Scientist: The target is a bacterial DUF6504 domain-containing protein.

Target sequence: MYQDMDEPVEVVALFEKHKMKPVRFRWNGRIYKISEVTGDWLTDIGNYKIHHYAVVDSSSNFFQLTYDERQTIWIISKIWVE

Starting minibinder: QSPRLTITLEQEKRLAKAFQEAVKRGEDPLEALIRVLKEIVGATAEEKGDNTVKAVNKKGEEANLPVAAFQ

Predicted complex (target, then binder):
């Protein structure tokens, strides 16, 4: 079951070939290493964009992260709950 | 390089609405997302494993939208 949330998170992102992707994040005092980005898209909300990433960590946990270009913050927006 | 597809906030709302309506009717929400994405991008949208829809517009811009994003 996926659970919605809306919490700031600390993310390490990599810029490669003109694309940004998250590679690791810290949430609730725990570090998650991203093994795969399984989905990505952009939402245009006027003068800036929201970047969406669906990711899997090294333990096969699923997360959805967003990056707000205007506020320059990362948000964890969804997790998979067993 | 594959530039990422940008959708508007209104288009995102259309996707979410189509997803919710499909769930209510007992229909496949993945198919509902594919249908609306084809309308938005005017080109192709198709299932990509792991319950994800890949959409590509005529400019070659891509989005990969998991069903989970709309649950």
């Amino acid at each position: 079951m996926y659970q919605d949330m809306d919490e700031p998170v600390e993310v390490v992102a990599l810029f490669e070939k003109h694309k940004m992707k998250p590679v690791r994040f810290r949430w609730n005092g725990r570090i998650y290493k991203i093994s795969e980005v399984t989905g990505d898209w952009l939402t245009d909300i006027g003068n800036y964009k929201i970047h969406h990433y669906a990711v899997v960590d090294s333990s096969s946990n699923f997360f959805q992260l967003t990056y707000d270009e205007r506020q320059t913050i990362w948000i964890i927006s969804k997790i998979w709950v067993e | 390089q594959s530039p990422r597809l940008t959708i508007t906030l209104e288009q995102e709302k259309r996707l979410a609405k189509a997803f919710q309506e499909a769930v209510k009717r007992g229909e496949d929400p993945l198919e509902a997302l594919i249908r609306v994405l084809k309308e938005i991008v005017g080109a192709t949208a198709e299932e990509k494993g792991d319950n994800t829809v890949k959409a590509v517009n005529k400019k070659g811009e891509e989005a990969n939208l998991p069903v989970a994003a709309f649950q």

All structures and binding outcomes here are computed predictions rather than measurements.

What happens with asparagine in place of the binder's Ala69, a loop residue resting against the target's Trp41?

Colleague: The mutant ranks lower than the starting design, which remains the baseline. No reliable binding pose emerges, but a larger, polar side chain may fit poorly beside that aromatic ring.

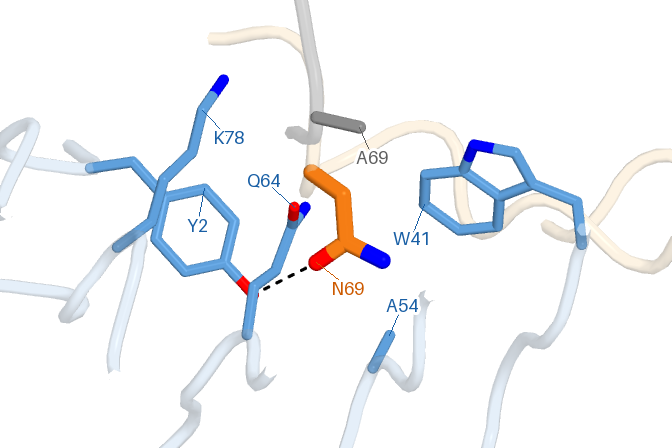
Asparagine (new, orange) in place of Ala69 (old, gray), with target residues including Trp41, Gln64 and Lys78 in blue. These views use one predicted model apiece and draw its polar contacts as dashes; the text goes by what most predictions agree on, which may be fewer bonds.

Scientist: The binder's Leu5 makes a backbone hydrogen bond with target Leu42. What about glutamate in its place?

Colleague: That is expected to reduce affinity sharply, and the pose becomes uncertain. Glutamate could make the same backbone bond, so the contacts don't explain the drop.

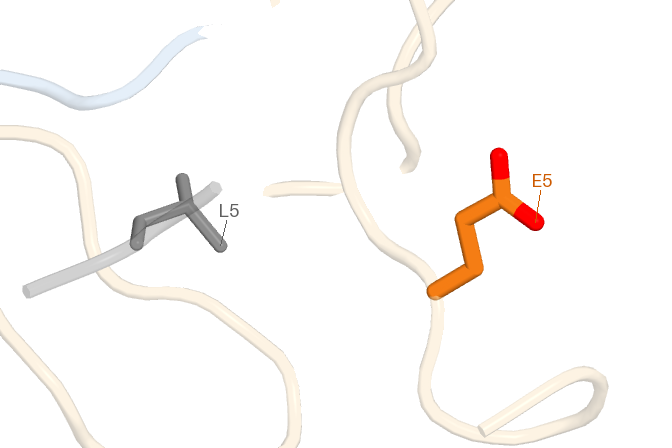
Glutamate in place of Leu5, overlaid on the baseline pose.

Scientist: And leucine in place of Thr6, on the binder's first strand against target Leu42, Asp44 and Lys49?

Colleague: It ranks about the same, so threonine stays. Leucine touches the same residues, while binder Asn64 loses a hydrogen bond to target Asp40. The threonine hydroxyl seems dispensable.

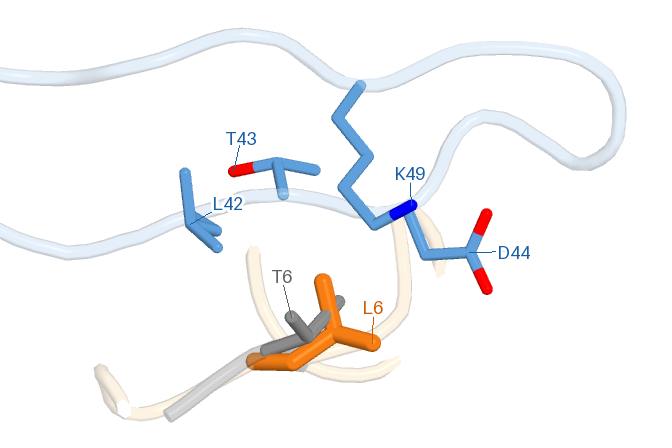
Leucine in place of Thr6, with target Leu42, Thr43, Asp44 and Lys49.

Scientist: In the binder's last loop, Ala68 touches target Tyr2 and Phe62. How does arginine in its place fare?

Colleague: This mutant ranks higher and becomes the baseline. Arginine keeps Phe62 and trades Tyr2 for the target's Trp80, and binder Pro66 now meets Phe62 too. A long side chain with a flat, charged tip probably covers these aromatic rings better than a methyl group can.

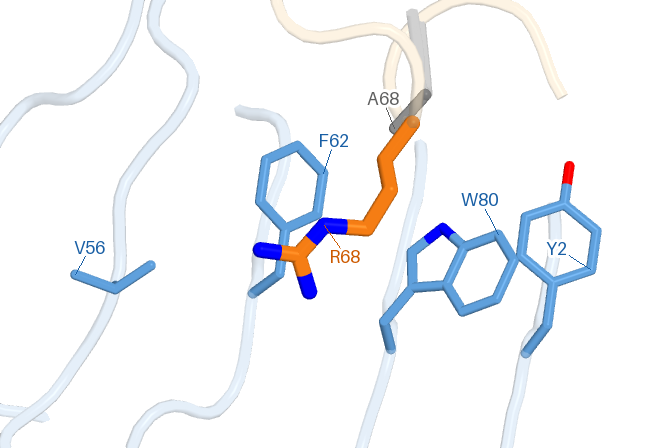
Arginine in place of Ala68, with target Tyr2, Val56, Phe62 and Trp80.

Scientist: What about glycine in place of Ala69, removing the binder's methyl group beside target Trp41?

Colleague: It ranks lower than the baseline. Glycine only grazes target Phe62, Gln64 and Lys78, and binder Leu65 also loses contact with Trp41. The methyl may both fill space and steady the loop.

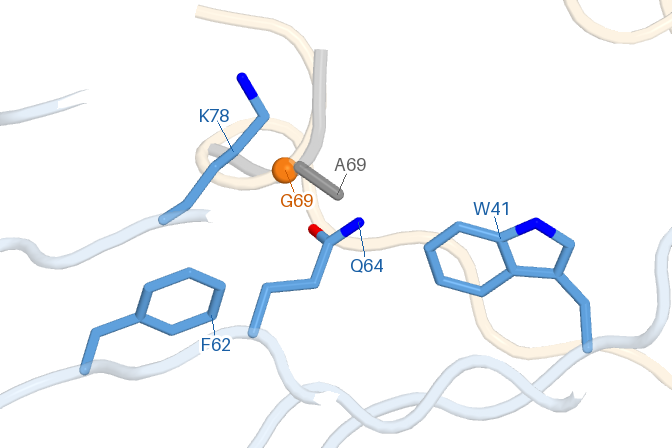
Glycine in place of Ala69, with target Trp41, Phe62, Gln64 and Lys78.

Scientist: Thr8, on the binder's first strand, just brushes target Thr43 and Asp44. What does isoleucine in its place do?

Colleague: The mutant ranks far lower and cannot be placed reliably on the target. Such faint contacts don't account for that, though threonine might help shape the binder itself.

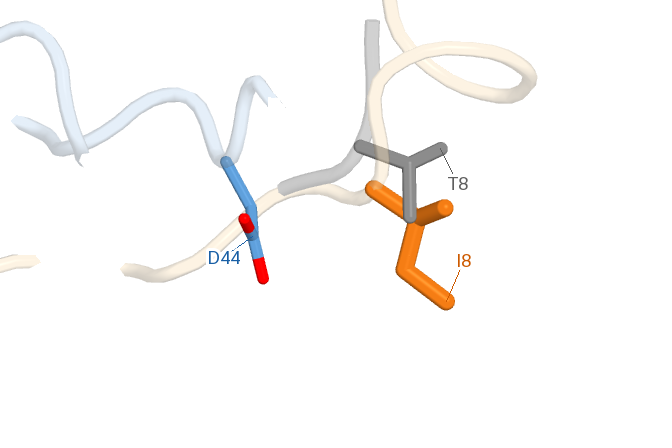
Isoleucine in place of Thr8, overlaid on the baseline pose with target Asp44.

Scientist: Suppose the binder has leucine in place of Ala69, next to target Trp41?

Colleague: That is expected to reduce affinity, and it yields no dependable pose. With asparagine and glycine also ranking lower, the position seems to favor a small side chain over a larger one or none.

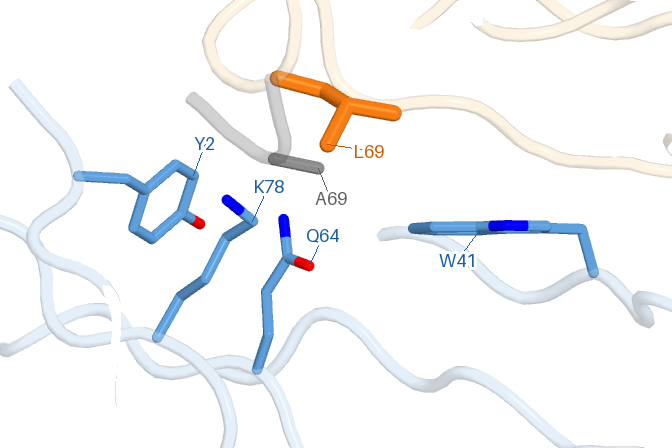
Leucine in place of Ala69, with target Tyr2, Trp41, Gln64 and Lys78.

Scientist: The binder's loop residue Arg4 lies against target Asp40, Leu42 and His51, and hydrogen-bonds to His51 and Tyr53. What about tyrosine in its place?

Colleague: The ranking is essentially unchanged, and arginine stays. Tyrosine contacts target Lys19, Asp40 and Leu42 and hydrogen-bonds to the Met20 backbone, while binder Pro66 reaches target Gly39. These new contacts may offset the lost bonds.

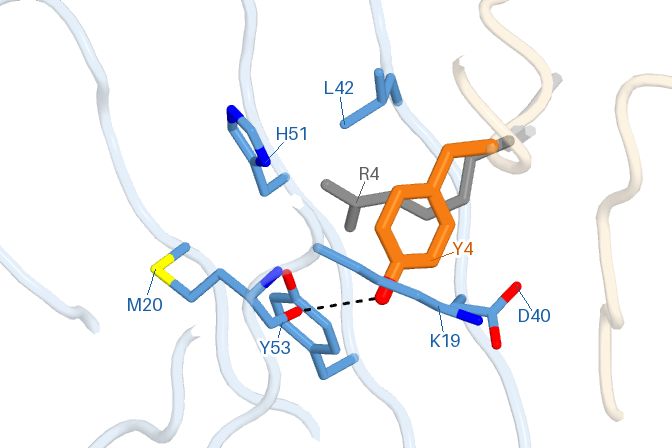
Tyrosine in place of Arg4, with target Lys19, Met20, Asp40, Leu42, His51 and Tyr53.

Scientist: On the binder's fourth strand, Asn64 touches target Gly39 and bonds to Asp40 through both backbone and side chain. And with threonine in its place?

Colleague: It ranks about level, so the baseline holds. Threonine keeps the Gly39 contact and the backbone bond but loses the side-chain bond. Binder Arg4 gains a salt bridge to target Asp40, and binder Pro66 shifts from target Phe62 to Thr38 and Gly39. The gains and losses plausibly cancel.

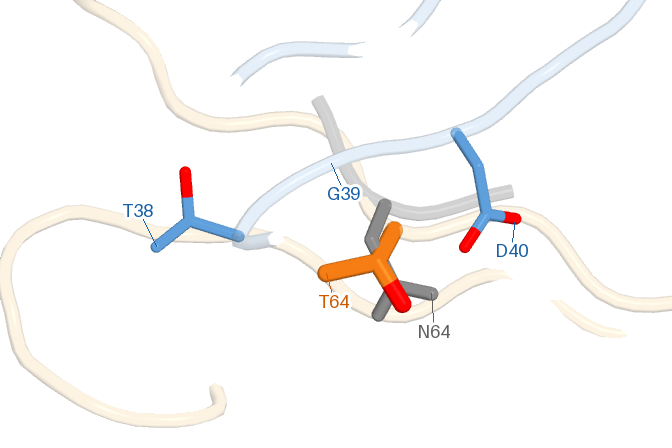
Threonine in place of Asn64, with target Thr38, Gly39 and Asp40.

Scientist: What about alanine in place of the binder's Leu5, the backbone partner of target Leu42?

Colleague: It ranks far lower, with no trustworthy pose. Since glutamate does likewise, leucine's hydrophobic bulk may support the binder's own fold and hold this loop ready for pairing.

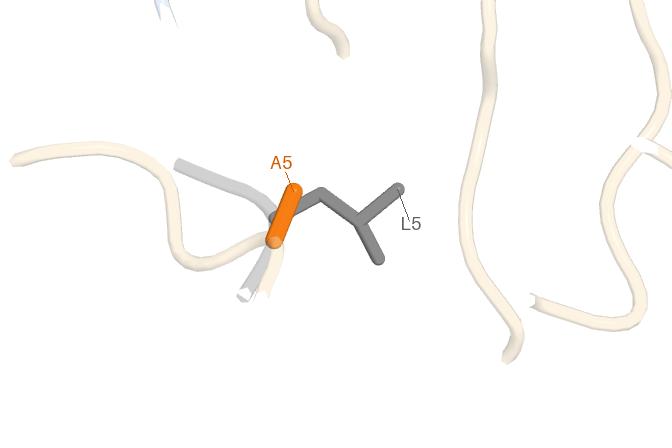
Alanine in place of Leu5, overlaid on the baseline pose.

Scientist: Glu12, in the binder's first helix, touches and hydrogen-bonds to target Thr43. What comes of aspartate in its place?

Colleague: The mutation is expected to enhance affinity and joins Arg68 in the baseline. Aspartate keeps both interactions with Thr43. Elsewhere, binder Arg4 gains a salt bridge to target Asp40, and the backbone of binder Ala69 bonds to target Lys78. Binder Pro66 trades target Phe62 for Thr38, while binder Thr6 and Ile7 lose target Lys49 and Trp41, respectively. A shorter acid may hold the same bond with less flexibility, though so many shifts leave the cause unclear.

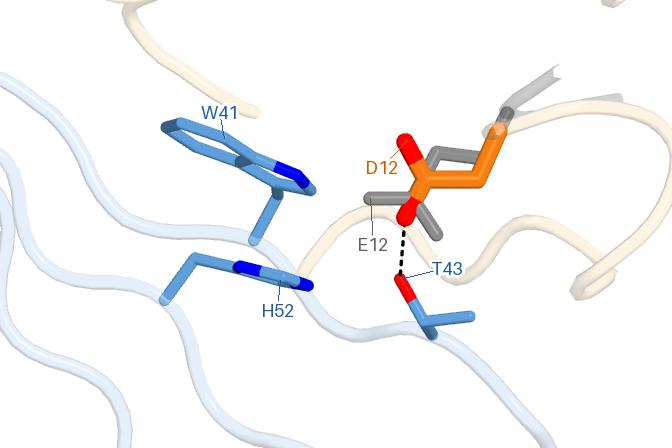
Aspartate in place of Glu12, with target Trp41, Thr43 and His52.

Scientist: And phenylalanine in place of Leu65, which sits on the binder's fourth strand against target Trp41?

Colleague: This mutant ranks far higher and is the new baseline. Phenylalanine stays against Trp41, which gains binder Ala63 as a neighbor. Binder Ile7 meets target Thr43 and binder Pro66 regains target Phe62, although binder Ala69 loses its links to target Trp41 and Lys78. The broad ring probably matches tryptophan better and settles the surrounding packing.

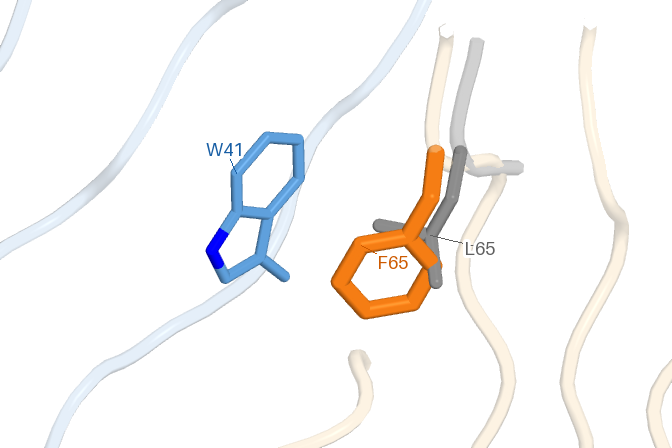
Phenylalanine in place of Leu65, with target Trp41.

Scientist: The binder's Pro66 now nestles among target Thr38, Gly39, Ala54 and Phe62. How does isoleucine in its place do?

Colleague: It is expected to reduce affinity greatly, and the pose is unresolved. Proline's compact ring and constrained backbone may suit this patch in a way a branched chain cannot.

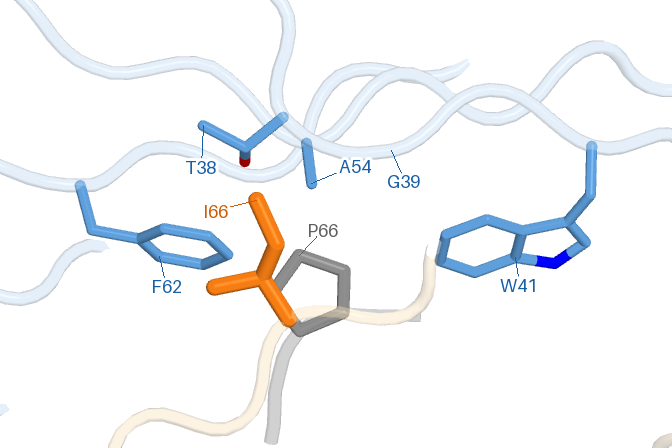
Isoleucine in place of Pro66, overlaid on the baseline pose with target Thr38, Gly39, Trp41, Ala54 and Phe62.

Scientist: Binder Arg4 currently touches target Asp40 and Leu42, with a salt bridge to Asp40 and hydrogen bonds to His51 and Tyr53. What about glutamine in its place?

Colleague: The mutant ranks lower. Glutamine preserves the packing but loses the salt bridge and hydrogen bonds. Unlike tyrosine earlier, it finds no replacement bond, which may explain the difference.

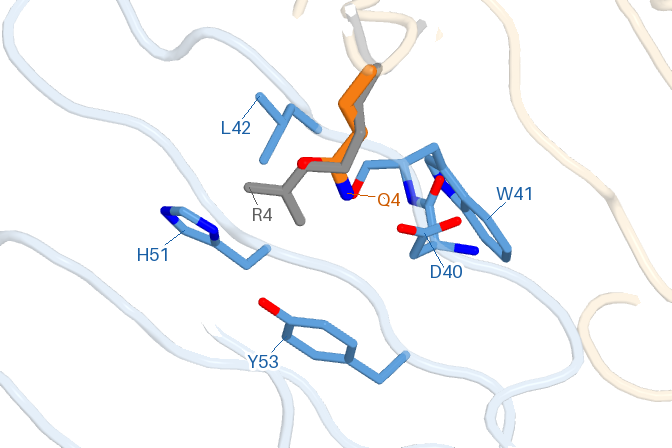
Glutamine in place of Arg4, with target Asp40, Leu42, His51 and Tyr53.

Scientist: And aspartate in place of that same Arg4, the partner of target Asp40, His51 and Tyr53?

Colleague: That ranks much lower. Aspartate touches target Leu42 and forms a salt bridge with Lys19, but sits near the negatively charged Asp40. Binder Asn64 and Ala69 gain backbone bonds, while binder Ile7 loses target Thr43 and binder Gln71 loses target Tyr2 and Trp80. Charge repulsion and lost contacts probably outweigh the gains.

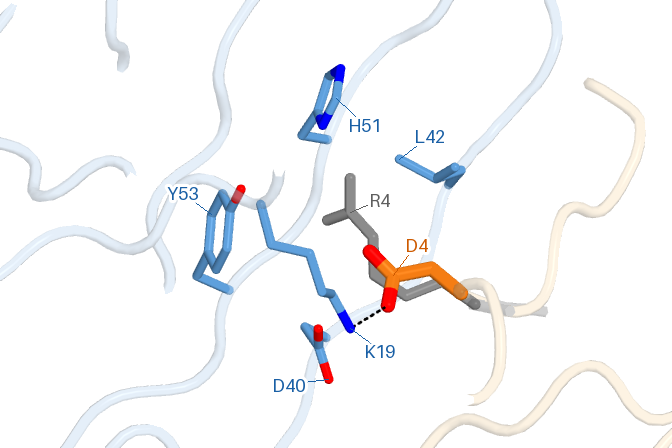
Aspartate in place of Arg4, with target Lys19, Asp40, Leu42, His51 and Tyr53.

Scientist: Phe70, in the binder's last loop, leans on target Trp41. What does valine in its place do?

Colleague: It is expected to reduce affinity substantially, with no convincing pose. Valine is probably too short to replace the ring's contact with tryptophan.

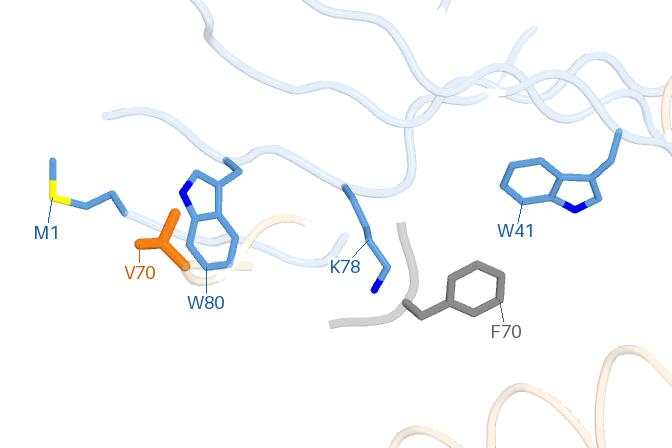
Valine in place of Phe70, overlaid on the baseline pose with target Met1, Trp41, Lys78 and Trp80.

Scientist: Which design is best overall?

Colleague: The one with arginine in place of Ala68, aspartate in place of Glu12 and phenylalanine in place of Leu65. It ranks far higher than the start, and its interface is predicted with confidence.

Final sequence: QSPRLTITLEQDKRLAKAFQEAVKRGEDPLEALIRVLKEIVGATAEEKGDNTVKAVNKKGEEANFPVRAFQ

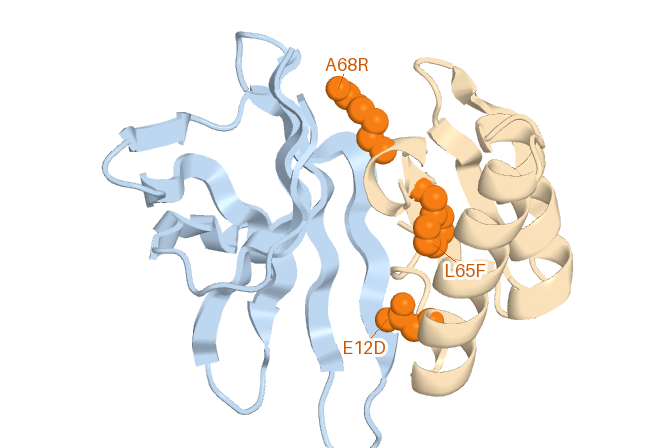
The final complex, with the target pale blue, the binder pale orange and its changed side chains Asp12, Phe65 and Arg68 as orange spheres.

Scientist: So what does this target want from a binder?

Colleague: The predictions favor backbone pairing with target Leu42 and Asp44, supplied by binder Leu5, Ile7 and Leu9, together with aromatic rings at binder positions 65 and 70 against target Trp41. They also favor a compact proline at binder position 66, arginine at 68 across target Phe62 and Trp80, and a short acid at 12 bonding to target Thr43. Binder position 4 does well with arginine reaching target Asp40, His51 and Tyr53, although tyrosine ties with it on an earlier baseline.

Within the binder, leucine at 6 and threonine at 64 are tolerated. The predictions argue against a negative charge or glutamine at 4, isoleucine at 8 or 66, valine at 70, and enlarging or removing the Ala69 side chain. They also disfavor shrinking or charging Leu5, even though it meets the target through its backbone.